A phenylalanine on a target helix lay in the middle of the binding site, among other hydrophobic side chains and a scattering of charged ones. The target was an LTXXQ motif family protein from Flavobacteriaceae, or possibly one domain of it.

Target sequence: MNFQCFKYLVPAVVILLSLQSSFGQQQECTLGVGGKDNEVIIQVFQLNQEQQQKLEEWSGEFLLIQKEHRDNVRELFDTHPQDTPSQLLQMSEKFALLKEELLTASRNIDRKLLALFNDRQYMRYIELCEEVKRRPMLRSE

Starting design, an 82-residue minibinder: MKTREEQLLEVAKRVLRLQVDEVFENFPNTTIADKQQKVFLALLSGDKEKIKAALDDLFDEDNIESVSDEMFEIRDEILEVL

The binder met the site with its first two helices and the loop between them. All structures and binding effects described here were computed, not measured.

The first round swapped binder phenylalanine 24 to leucine in helix 1, where the ring had rested on target Arg70. Predicted affinity fell, and the starting design remained the running best. Leucine still reached Arg70, but its shorter, branched side chain may have covered that surface less well.

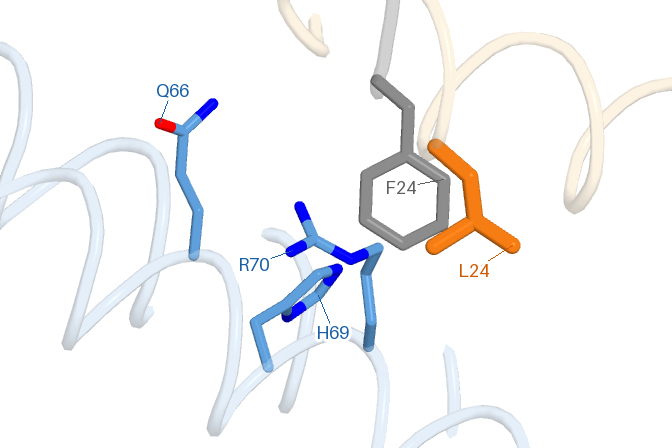
Phenylalanine 24 (gray) to leucine (orange), with target Gln66, His69 and Arg70 in blue. These views use one predicted model apiece and draw its polar contacts as dashes; some don't hold up in repeat predictions, and the text doesn't count them.

Next came valine 20 to methionine, at a helix 1 position nestled against target Val73, Phe77 and Phe95. Computed binding held level, so valine stayed. Methionine met the same partners, while the binder shifted and its Phe27 left target Gly32. The patch seemed to accept extra length without rewarding it.

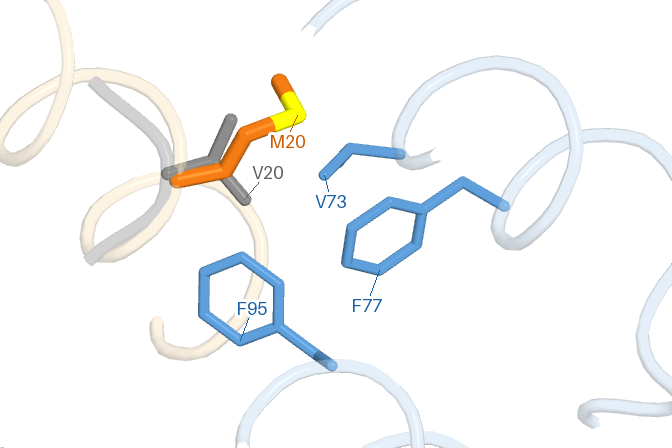
Valine 20 to methionine, with target Val73, Phe77 and Phe95.

Round 3 changed leucine 9 to methionine, early in helix 1 and against target Asp83, Thr84, Pro85 and Leu88. Predicted affinity decreased, and the swap was dropped. Methionine lost Asp83 and the binder moved, perhaps into a poorer fit.

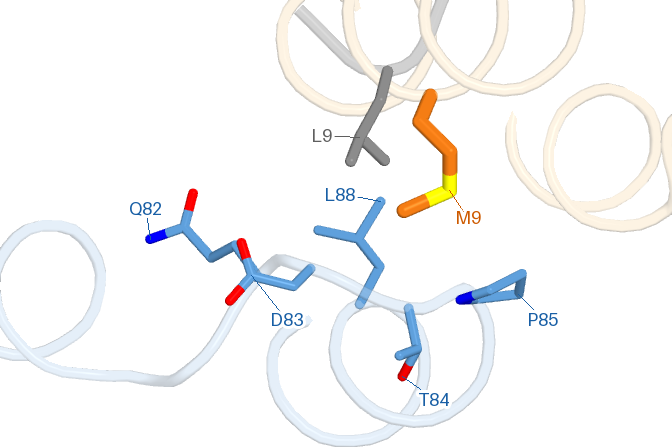
Leucine 9 to methionine, with target Asp83, Thr84, Pro85 and Leu88.

Glutamine 19 to glutamate altered a helix 1 residue that had only grazed target Phe95 and Lys99. Computed binding went up, making this the running best. Glutamate packed against Phe95 and formed a salt bridge with Lys99, although binder Phe27 lost target Gly32. With side-chain size nearly unchanged, the complementary charge was the likely cause.

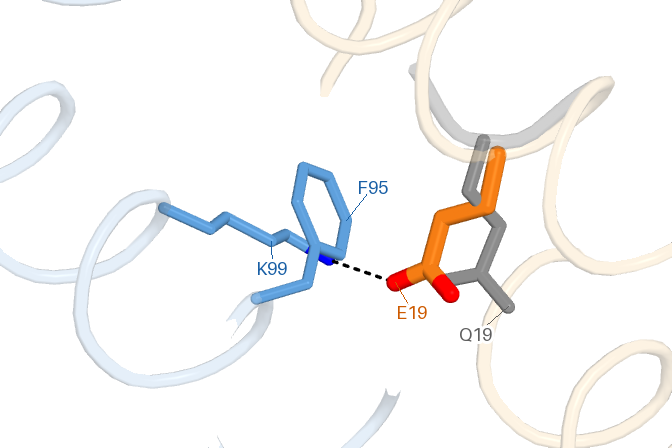
Glutamine 19 to glutamate, with target Phe95 and Lys99.

In helix 2, phenylalanine 40 to tyrosine added a hydroxyl to a ring lying on target Leu88 and Ser92. The swap was expected to reduce affinity and was set aside. Tyrosine kept both contacts and hydrogen-bonded to the Leu88 backbone, but the binder shifted and its Phe24 lost target His69. That rearrangement may have outweighed the new bond.

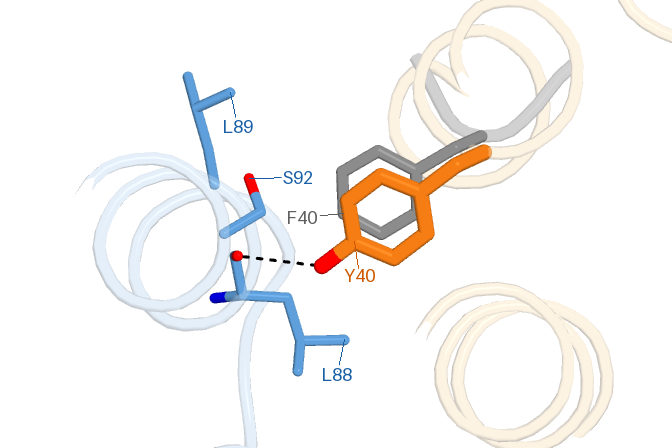
Phenylalanine 40 to tyrosine, with target Leu88, Leu89 and Ser92.

Round 6 swapped asparagine 26 to aspartate, at a loop position with no lasting target partner. Predicted affinity hardly moved, and asparagine was retained. Aspartate found no steady partner either. Elsewhere, without evident benefit, the binder's Glu25 backbone bonded to target Lys36, its Thr30 touched target Leu103, and its Asp34 paired with target Lys99.

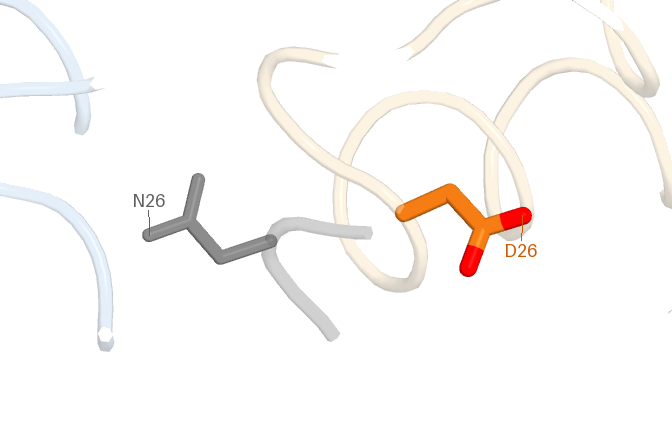
Asparagine 26 to aspartate, with the old binder overlaid on the new pose and no target residue near enough to draw.

The following swap was threonine 30 to isoleucine in binder helix 2, where threonine had packed against and hydrogen-bonded to target Gln27. Predicted affinity rose, and the swap joined Glu19 in the running best. Isoleucine lay on target Leu103 instead. Binder Phe27 gained target Leu102 and binder Asp34 bridged to target Lys99, while binder Phe24 lost target His69. That bridge had brought no gain in the previous round, so better hydrophobic packing on Leu103 seemed the likelier explanation.

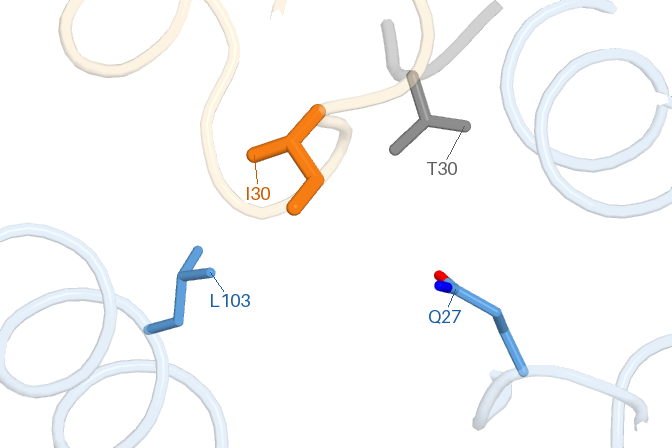
Binder threonine 30 to isoleucine, with target Gln27 and Leu103.

Round 8 changed proline 28 to glycine in the loop, where the ring had touched target Thr30 and Gly32. Predicted affinity increased, and glycine was carried forward. Its backbone hydrogen-bonded to target Thr30. Binder Phe24 gained target His69, Val73 and Leu102, while binder Phe27 and Leu44 lost target Leu102 and Leu88, respectively. Glycine has the backbone NH and flexibility that proline lacks, which may have let the loop and neighboring helix settle better.

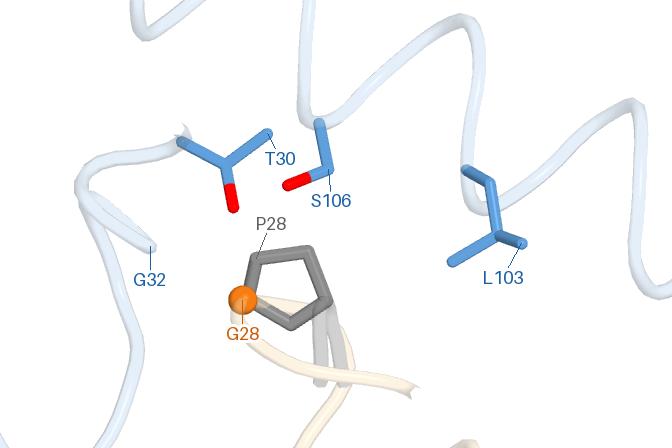
Proline 28 to glycine, with target Thr30, Gly32, Leu103 and Ser106.

Leucine 16 to methionine replaced a helix 1 side chain that leaned on target Phe77 and Ser92. Computed binding was much the same, so leucine stayed. Methionine added target Met91 and Phe95, but among other adjustments binder Arg17 lost target Phe77. The gains and losses may have canceled.

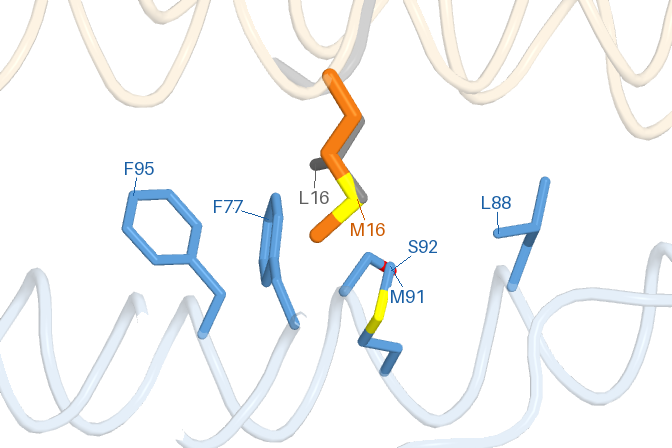
Leucine 16 to methionine, with target Phe77, Met91, Ser92 and Phe95.

Round 10 swapped glutamate 19 to lysine, at the residue touching target Phe95 and paired with target Lys99. Predicted affinity fell sharply, and glutamate was kept. The complex could not be modelled reliably, leaving the new contacts unknown. Repulsion from Lys99 would fit the whole series, in which negative did better than neutral and positive fared badly.

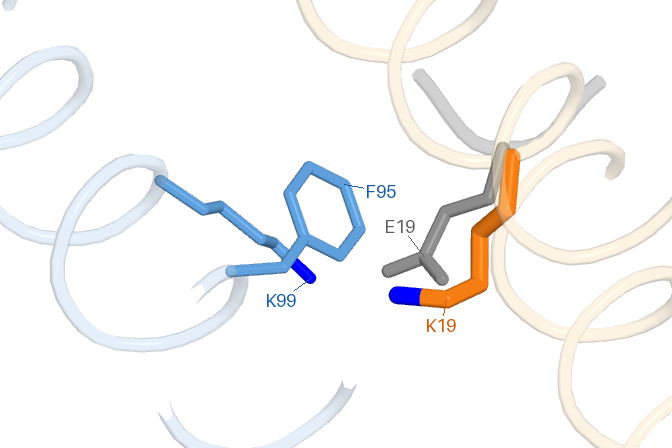
Glutamate 19 to lysine, with target Phe95 and Lys99.

Phenylalanine 40 to methionine put a flexible chain where the ring had met target Leu88 and Ser92. There was little change in computed binding, and the running best stood. Methionine held only Ser92, while binder Leu16 picked up Leu88, possibly compensating.

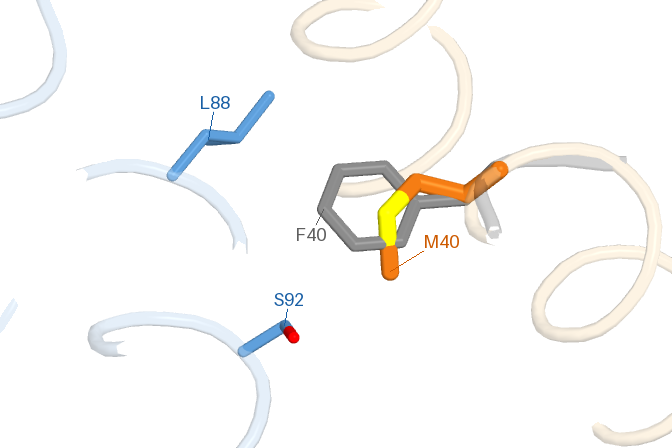
Phenylalanine 40 to methionine, with target Leu88 and Ser92.

Round 12 revisited leucine 9 to methionine, with leucine now against target Thr84, Pro85 and Leu88. Predicted affinity stayed level, and leucine remained. Methionine kept those partners and added target Asp83. The earlier penalty may therefore have reflected how that design shifted, more than methionine itself.

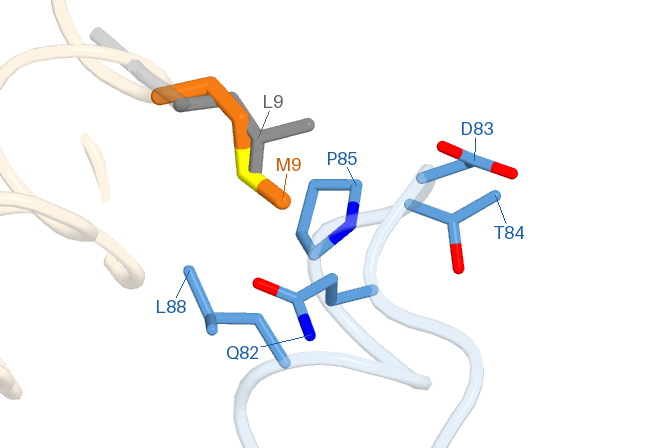
Leucine 9 to methionine, beside target Asp83, Thr84, Pro85 and Leu88.

Arginine 17 to tryptophan followed, at a helix 1 position touching target Phe77. The swap was expected to leave affinity about the same and was not adopted. Tryptophan also lay on Phe77, its large ring apparently offering no more than arginine had.

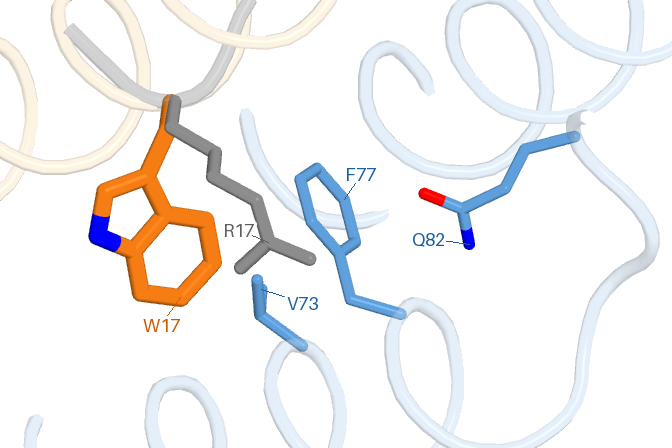
Arginine 17 to tryptophan, with target Val73, Phe77 and Gln82.

Round 14 changed lysine 13 to arginine in helix 1. Lysine had hydrogen-bonded to the target's Gln82 backbone and packed against Gln82 and Leu88. Computed binding held steady, and lysine stayed. Arginine reproduced those contacts, suggesting that either long, positive donor could serve.

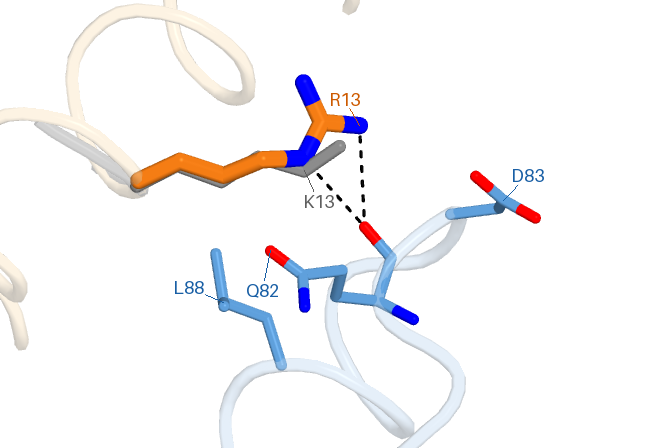
Lysine 13 to arginine, with target Gln82, Asp83 and Leu88.

Phenylalanine 40 to tyrosine then returned, with the original ring still on target Leu88 and Ser92. Predicted affinity was essentially unchanged, so phenylalanine was retained. Tyrosine again bonded to the Leu88 backbone. Binder Leu44 traded target Pro85 for Leu88, and binder Leu16 and Phe27 lost target Ser92 and Gln66, respectively. In both attempts, the hydroxyl's bond seemed to cost packing elsewhere.

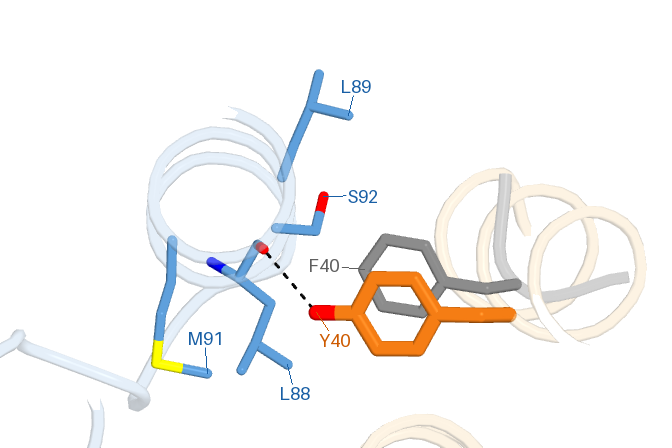
Phenylalanine 40 to tyrosine, with target Leu88, Leu89, Met91 and Ser92.

Round 16 swapped phenylalanine 24 to methionine, where the ring now spanned target His69, Arg70, Val73 and Leu102. Computed binding barely changed, and the ring stayed. Methionine reached only His69 and Arg70. The contacts did not explain why this was tolerated when leucine, in the starting design, had not been.

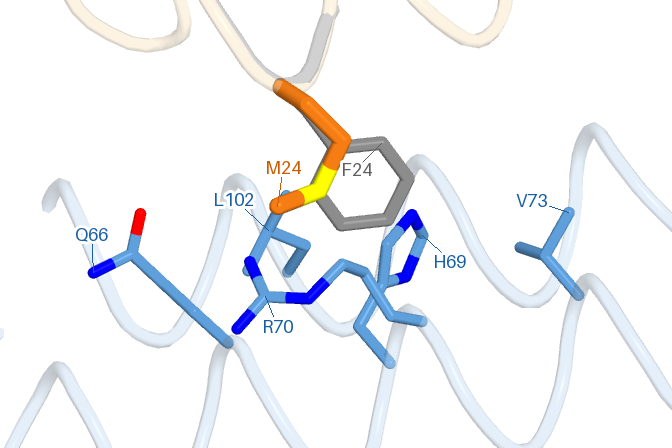
Phenylalanine 24 to methionine, with target His69, Arg70, Val73 and Leu102.

Glutamine 37 to arginine lengthened a helix 2 residue that had just brushed target Lys99. Predicted affinity remained similar, and glutamine was kept. Arginine packed against target Ser92 and hydrogen-bonded to its backbone and side chain. It also brought positive charge near Lys99, which lost its salt bridge to binder Asp34, plausibly offsetting the new bonds.

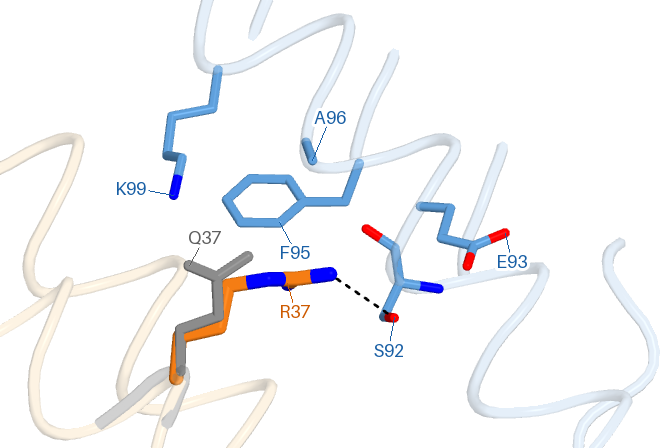
Glutamine 37 to arginine, with target Ser92, Glu93 and Lys99.

Round 18 changed valine 23 to threonine, in helix 1 against target Phe95 and Lys99. Computed binding stayed about where it was, and valine remained. Threonine kept both contacts, probably because of its similar branched shape. Binder Ile30 also reached target Lys99, and binder Thr31 bonded to target Gln27.

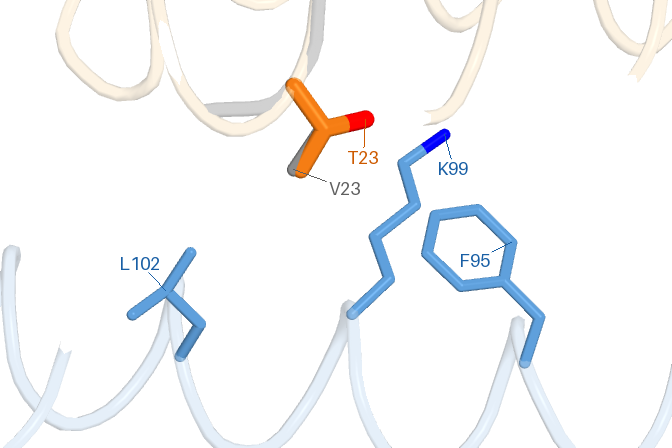
Valine 23 to threonine, with target Phe95, Lys99 and Leu102.

The best design overall came from round 8 and combined glutamine 19 to glutamate, threonine 30 to isoleucine and proline 28 to glycine. Its predicted affinity was far above that of the starting design, and its interface was modelled with confidence.

Final sequence: MKTREEQLLEVAKRVLRLEVDEVFENFGNITIADKQQKVFLALLSGDKEKIKAALDDLFDEDNIESVSDEMFEIRDEILEVL

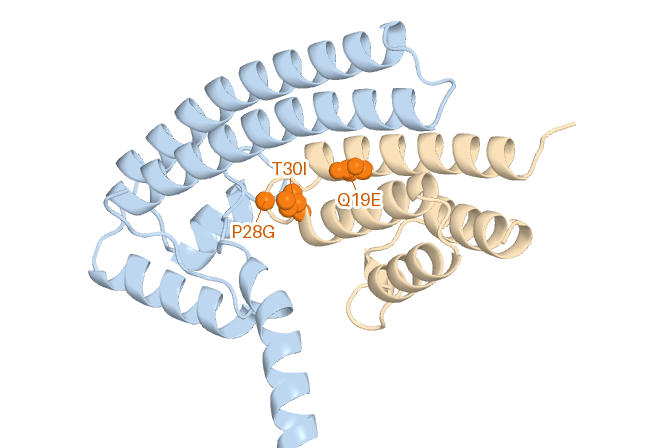
The final complex, with the target pale blue, the binder pale orange and the side chains that differ from the start as orange spheres.

The predictions favored a binder that covered the target's helices with hydrophobic side chains. Binder Leu16, Val20, Val23 and Phe24 lay across the patch around target Val73, Phe77 and Phe95, while binder Leu9, Phe40 and Leu44 covered target Pro85, Leu88 and Leu89. Binder Phe27 reached target Phe62, and a long, positive donor at binder position 13 held the target's Gln82 backbone. On that base, computed binding benefited from an acid at position 19 facing target Lys99, glycine at 28 beside target Thr30, and a hydrophobic side chain at 30 against target Leu103.

The clearest thing to avoid in these predictions was positive charge at binder position 19. Leucine at 24 was also disfavored, and methionine at 9 and tyrosine at 40 were neutral at best. Extra bulk at 17 or 20 earned no predicted gain, nor did new hydrogen bonds from 37 or 40, which came with lost contacts elsewhere.